Target, the Blr5474 protein from Bradyrhizobium: MKQSISLNAKLRWPDVKDHYVVLYEGHVIGNVHRSGDSWSWSISVPMGLPDWSVGNAASLHDGIKALGNAWAAILKSTSAERLQRAWDLERAAETRNTGFESNI

Starting antibody Fv: VH: QVQLVQSGAEVKKPGSSVKVSCKASGYTFTSYYISWVRQAPGQGLEWIGGINPYSGKTNYNAKFQGRVTITVDKSTTTAYMELSSLRSEDTAVYFCARESRGYPYYTMQVWGQGTTVTVSS VL: DIQMTQSPSSLSASVGDRVTITCKASQSIGVFIAWYQQKPGKAPKFLIYAADERASGVPDRFSGSGSGTDFTLTISSLQPEDFATYFCQQTYSAPLTFGQGTKLEIK

Structure prediction before any mutation:
Amino acid sequence: MKQSISLNAKLRWPDVKDHYVVLYEGHVIGNVHRSGDSWSWSISVPMGLPDWSVGNAASLHDGIKALGNAWAAILKSTSAERLQRAWDLERAAETRNTGFESNI
Amino acid sequence: QVQLVQSGAEVKKPGSSVKVSCKASGYTFTSYYISWVRQAPGQGLEWIGGINPYSGKTNYNAKFQGRVTITVDKSTTTAYMELSSLRSEDTAVYFCARESRGYPYYTMQVWGQGTTVTVSS
Amino acid sequence: DIQMTQSPSSLSASVGDRVTITCKASQSIGVFIAWYQQKPGKAPKFLIYAADERASGVPDRFSGSGSGTDFTLTISSLQPEDFATYFCQQTYSAPLTFGQGTKLEIK
């Protein structure tokens, strides 16, 4: 079955050309960045994530595609209530003062 | 298999420095923060600081600011913690820990085996 | 700095008992607390995040609850392998701080 999920990718920092964050409905759900000769991708949504929610790819395009496929699968197995709790945690975390610059 | 393997035990004189290494394997090194935590004998856990291994950006506990330096070497997937001007109260087991990807970040999911640092004259 | 105070400092219990350990934050931390188990000579093991979410592979006899300043870790039916020291950690504000620990001894 074909799944249609709208994702946006943008540079994490304007002057760093090899690190992208991926957004779903305005939420940052992960990143794709160059690691040696390959690209690493990972999902970072604030909930329990399976081992296959991170991986490597040969190109930026393949990394974004792999991340999108993994996210689609996670959404299928995630209740609306569980997903809303993840967004609630994301929002609550924005008020924290941890001193860390980025987790992406 | 995800692993953090730390360097061996150290015995140091007061006023000297120690540099502990933490070799990471089995995962994408640049995708997870690394924290350093210590535990004095019979005591609880104390957060020293952490590093974003992609950017090199650090965040230190103010208690250690000025005495601690946390770094990474991406090519060897190794993190380092250097503590200077050592005193007897710095005697502890020092742990590196990999933080969770995404939420619940700032939780330490995978830990190194620990490095005992003994500071005595 | 946010101070985390655990109680009790130690306790003894029998296999099969229900055990509750509490942790109090010096200011509200929402749900941003984690729990760890540590056995002698070993690194801590991650158990609970966000007050009530179990880490992968953690048995369901471990549960957490609370929000704000008061939090509990509960072991519903104590097993012999649960002999350890337990720590809470606030994940709300730097510096990240831990409770002083609760030593759980099995009779």

The heavy chain covers target strands around His33 and Ser42 and gathers around Phe100 in the target's C-terminal loop. The light chain meets that loop at target Arg96 and Asn97, along with the helix bearing target Arg82 and Arg85. Numbering is sequential along each chain. All structures and binding outcomes here are computed, not measured. Each design is built on the best so far, called the reference, and compared with it.

Do heavy-chain Arg101Pro and light-chain Ala94Arg strengthen the hold on the target?

No, predicted binding gets much weaker. In the reference, heavy-chain Arg101 lies against target Ser42, Ile43, Ser44 and Val54 and hydrogen-bonds to Ser53 and the Ile43 backbone. Light-chain Ala94 pairs backbones with target Asn97. Proline cannot donate hydrogen bonds and arginine may crowd alanine's site, but the design yields no reliable pose, and the two effects cannot be separated.

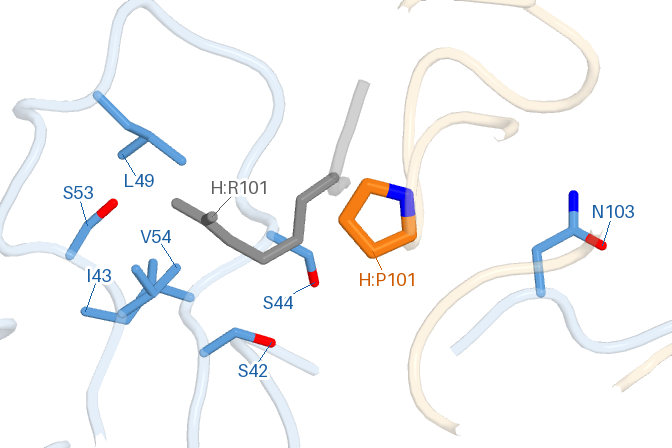
Heavy-chain Arg101Pro near target Ser42, Ile43 and Ser53, with the old side chain gray, the new orange and target residues blue. Dashes in these pictures mark polar contacts in a single prediction; the text follows the consensus of the predictions, so the two can differ.

Can light-chain Phe32Asp and Asp52Gln be regarded as beneficial?

No, they are predicted to be highly detrimental. Phe32 rests on target Ala92, Ala93 and Arg96, while Asp52 forms a salt bridge with target Arg85. The new complex cannot be modelled with confidence, but giving up both a hydrophobic face and a complementary charge is a plausible cause.

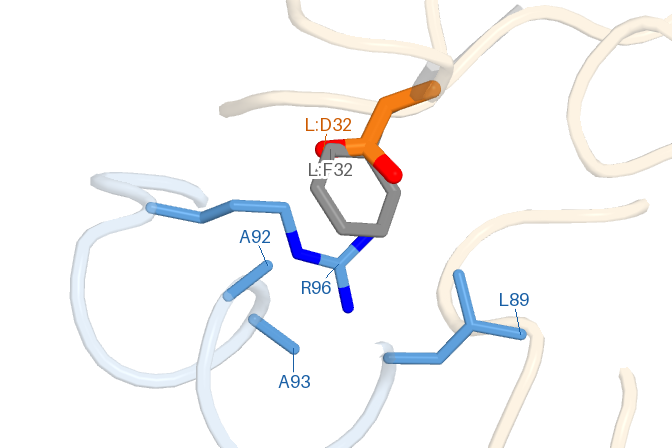
Light-chain Phe32Asp, overlaid on the earlier pose, near target Ala92, Ala93 and Arg96.

In which direction do heavy-chain Ser31Tyr and Tyr33Ile shift affinity?

Downward; predicted affinity drops sharply. Ser31 only grazes target His33 and Ser42, whereas Tyr33 leans on target Phe100 and Asn103. No dependable binding arrangement emerges afterward, so crowding by the larger Tyr31 is only a possibility.

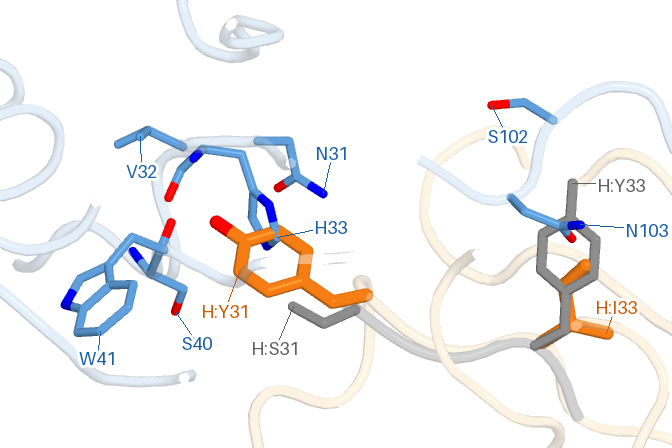
Heavy-chain Ser31Tyr and Tyr33Ile, overlaid on the earlier pose, near target His33, Ser40 and Asn103.

Is heavy-chain Tyr33Glu an upgrade?

No, it is more of a sidegrade in the prediction, and the reference stays. The ring's packing against target Phe100 and Asn103 gives way to glancing contact along that loop. Heavy-chain Asn52 now reaches target Asn103, which may compensate.

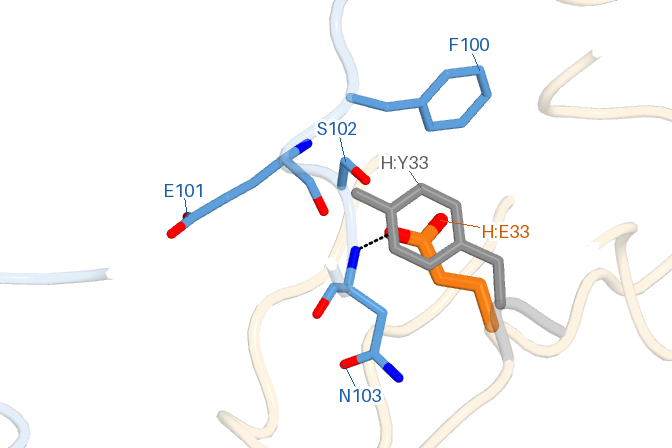
Heavy-chain Tyr33Glu beside target Phe100 through Asn103.

Would heavy-chain Gly102Asn count as affinity-maturing?

Yes, it improves computed affinity, and this design becomes the reference. Glycine hardly reaches target Ser44, whereas asparagine hydrogen-bonds to the target Met47 backbone and sits against Leu49. A short polar side chain seems to suit this loop, engaging surface that glycine leaves unused.

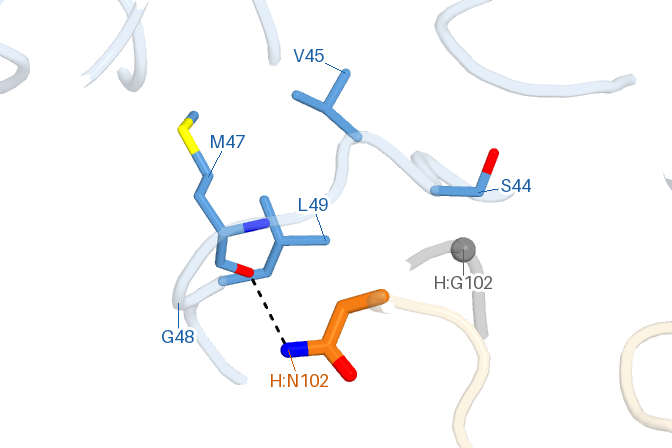
Heavy-chain Gly102Asn near target Ser44, Met47 and Leu49.

Is complex formation favored or disfavored by light-chain Ser93Leu?

Disfavored, according to the prediction. Serine brushes target Asn97 and Thr98, and leucine packs more closely on Asn97. Contacts also appear elsewhere, so the contacts alone do not explain the decline. A hydrophobic side chain may be ill suited to these polar neighbors.

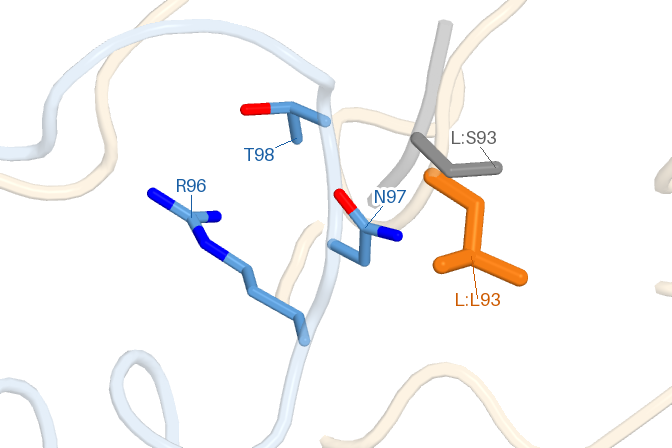
Light-chain Ser93Leu beside target Arg96, Asn97 and Thr98.

Do heavy-chain Ser31Asn and Tyr33Glu strengthen the antibody's grip?

Yes, predicted binding is much stronger, and both join Gly102Asn in the reference. Where serine makes only faint contact, Asn31 hydrogen-bonds to target His33 and Ser40. Position 33 trades a hydrogen bond to the target Glu101 backbone and contact with Ile104 for packing on Phe100. Heavy-chain Asn52 takes over that backbone bond and also bonds to target Asn103.

Since Tyr33Glu alone is neutral in the starting design, the longer reach of the Asn31 amide is a likely contributor, though the substitutions may depend on each other.

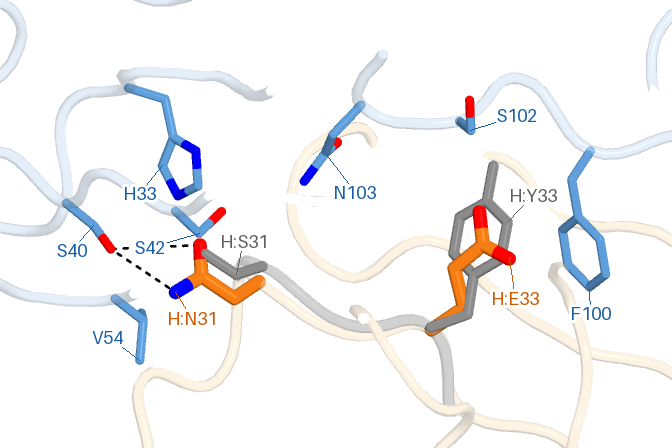
Heavy-chain Ser31Asn and Tyr33Glu near target His33, Ser40 and Phe100.

Can heavy-chain Pro53Thr be considered beneficial for engaging the target?

No, it is modelled as strongly detrimental. Proline has no consistent target contact, and threonine adds a hydrogen bond to target Asn103. However, heavy-chain Trp47, Tyr54 and Asn59 lose their packing on target Phe100, Val16 and Gly99, respectively. Proline's rigidity probably shapes CDR-H2 in a way that new hydrogen bonds cannot replace.

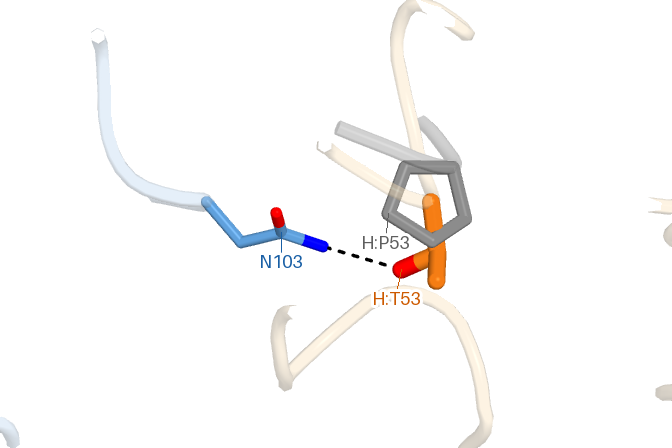
Heavy-chain Pro53Thr beside target Asn103.

Which way does heavy-chain Asn59Trp move affinity?

Downward; a large drop is expected. Asparagine hydrogen-bonds to the target Thr98 backbone and fits against Gly99 and Phe100. Tryptophan bonds to the target Gly99 backbone instead and lies on Phe100 and Glu101, while light-chain Tyr92 loses hydrogen bonds to target Thr95 and Asn97. The bulky ring may displace a loop that both chains hold.

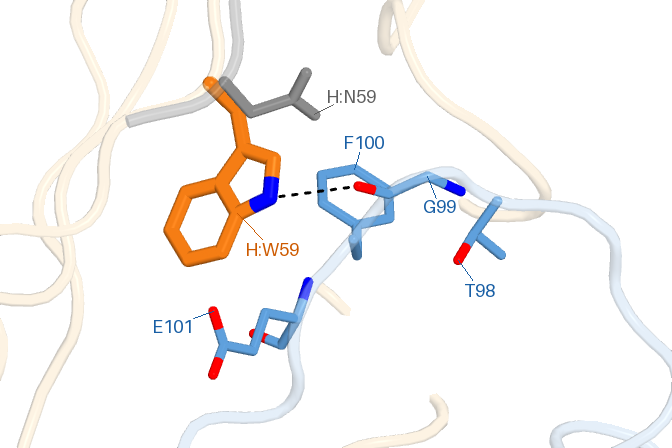
Heavy-chain Asn59Trp beside target Thr98 through Glu101.

Are heavy-chain Asn52Ser and Asn59Leu an upgrade?

No, they are a major predicted downgrade. Ser52 gives up the hydrogen bonds to target Glu101 and Asn103 and merely skims Phe100. Leu59 keeps contact with target Phe100 but loses the Thr98 backbone bond. The loop appears to favor amide partners, although neither substitution is tested alone.

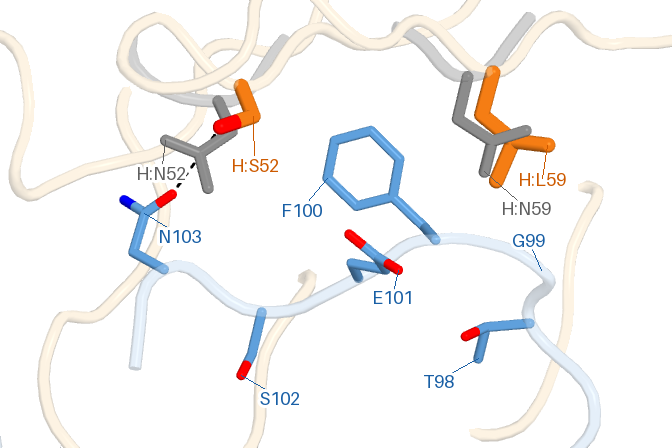
Heavy-chain Asn52Ser and Asn59Leu along target Thr98 through Asn103.

Would heavy-chain Tyr106Ile mature affinity?

No, it erodes modelled affinity. Tyrosine spans target Arg96, Thr98 and Phe100 and hydrogen-bonds to Thr98. Isoleucine still touches the latter two but loses Arg96 and the hydrogen bond, suggesting that reach and polarity matter alongside hydrophobicity.

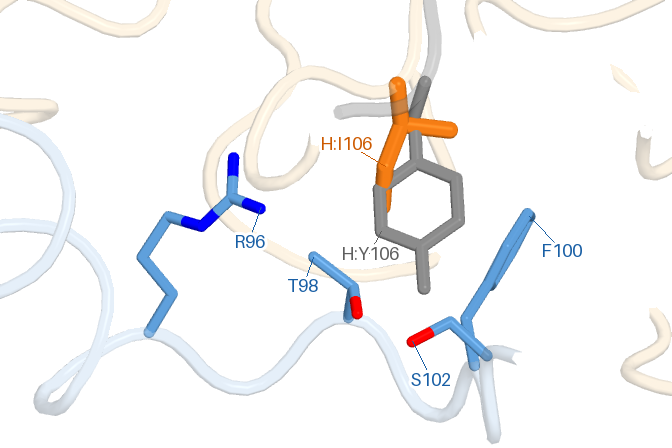
Heavy-chain Tyr106Ile near target Arg96, Thr98 and Phe100.

Do heavy-chain Glu33Phe and light-chain Glu53Asn favor or disfavor complex formation?

They strongly disfavor it in the prediction. Heavy-chain position 33 moves from target Phe100 to Asn103 and Ile104, and heavy-chain Asn52 loses its bond to the target Glu101 backbone. Light-chain Asn53, being neutral, forfeits the salt bridges to target Arg82 and Arg85. Either change could account for the loss.

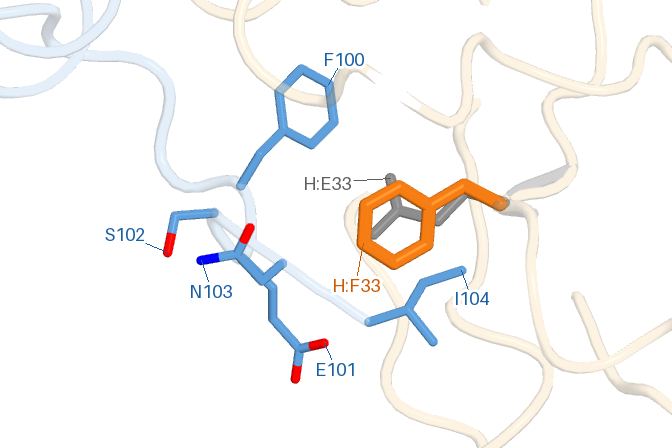
Heavy-chain Glu33Phe beside target Phe100 through Ile104.

Do heavy-chain Thr30Phe and Ser35Arg tighten binding?

No, computed binding is far weaker. Thr30 hydrogen-bonds to target His33 and, through its own backbone, to Asn103; phenylalanine rests on target Trp13 instead. Ser35 lightly touches target Phe100, while arginine finds no lasting partner. The pose shifts and heavy-chain Asn31 loses target Ser40, perhaps because the added bulk does not fit.

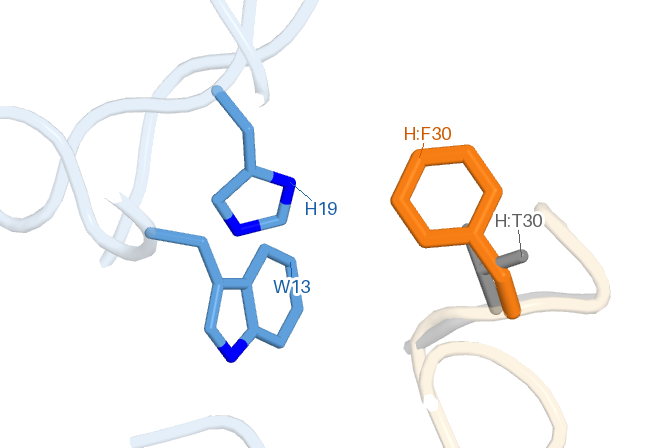
Heavy-chain Thr30Phe near target Trp13 and His19, with the old binder overlaid on the new pose.

Is light-chain Ala94Trp beneficial for target engagement?

No, it is expected to be very detrimental. Tryptophan keeps alanine's contact with target Thr98 and reaches Phe100, but the backbone pairing with Asn97 disappears. Heavy-chain Trp47 also loses target Phe100, so the new ring may intrude on a site that is already filled.

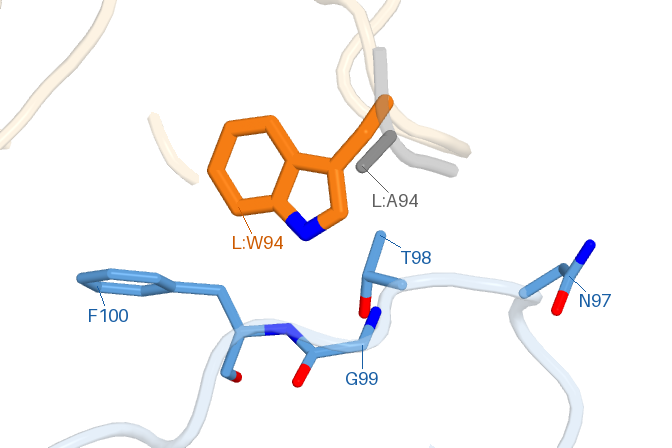
Light-chain Ala94Trp beside target Asn97 through Phe100.

In which direction do heavy-chain Arg101Pro and Tyr105Phe take affinity?

Downward; predicted affinity falls steeply. Proline retains none of arginine's contacts with target Ser42, Ile43, Ser53 and Val54, and position 105 switches from target Ile104 to Pro46 and Leu89. Both designs containing Arg101Pro fare badly, which casts suspicion on it without isolating it.

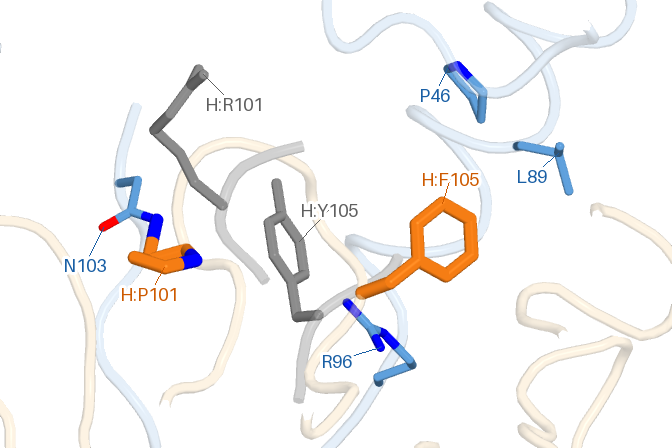
Heavy-chain Arg101Pro and Tyr105Phe near target Pro46, Leu89 and Arg96, with the old binder overlaid on the new pose.

Which design comes out best?

The one carrying heavy-chain Ser31Asn, Tyr33Glu and Gly102Asn is predicted to bind far better than the start, with moderate confidence in its modelled interface.

Its sequence: VH: QVQLVQSGAEVKKPGSSVKVSCKASGYTFTNYEISWVRQAPGQGLEWIGGINPYSGKTNYNAKFQGRVTITVDKSTTTAYMELSSLRSEDTAVYFCARESRNYPYYTMQVWGQGTTVTVSS VL: DIQMTQSPSSLSASVGDRVTITCKASQSIGVFIAWYQQKPGKAPKFLIYAADERASGVPDRFSGSGSGTDFTLTISSLQPEDFATYFCQQTYSAPLTFGQGTKLEIK

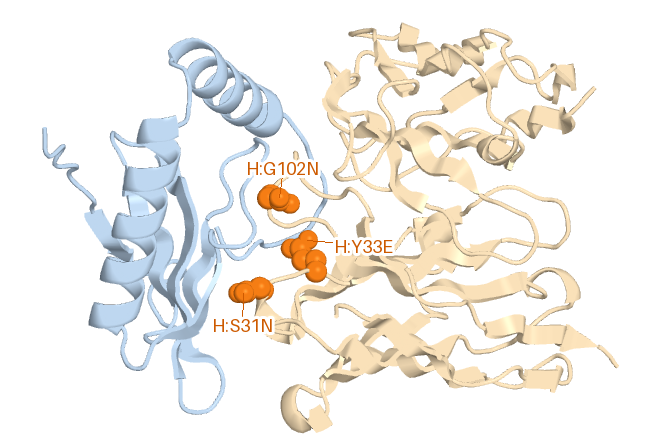
The final complex, with the target pale blue, the binder pale orange and side chains that differ from the start as orange spheres.

What does this target want from a binder?

The predictions favor a close fit around its C-terminal loop. Heavy-chain Trp47 and Tyr106 and light-chain Phe32 and Tyr92 supply aromatic surfaces for target Phe100 and Arg96. Heavy-chain Asn52 and Asn59 offer amides to the loop's backbone, heavy-chain Glu33 is accommodated beside it, and small light-chain Ala94 allows backbone pairing.

Elsewhere, they favor asparagine at heavy-chain positions 31 and 102, a long, hydrogen-bonding heavy-chain Arg101 across the strands, and a rigid heavy-chain Pro53. The best design also keeps acidic light-chain Asp52 and Glu53 opposite the target's helical arginines.

They discourage tryptophan at heavy-chain 59 or light-chain 94, leucine at light-chain 93, and substitutions that surrender established hydrogen bonds or salt bridges. A new contact helps little if the surrounding fit is disturbed.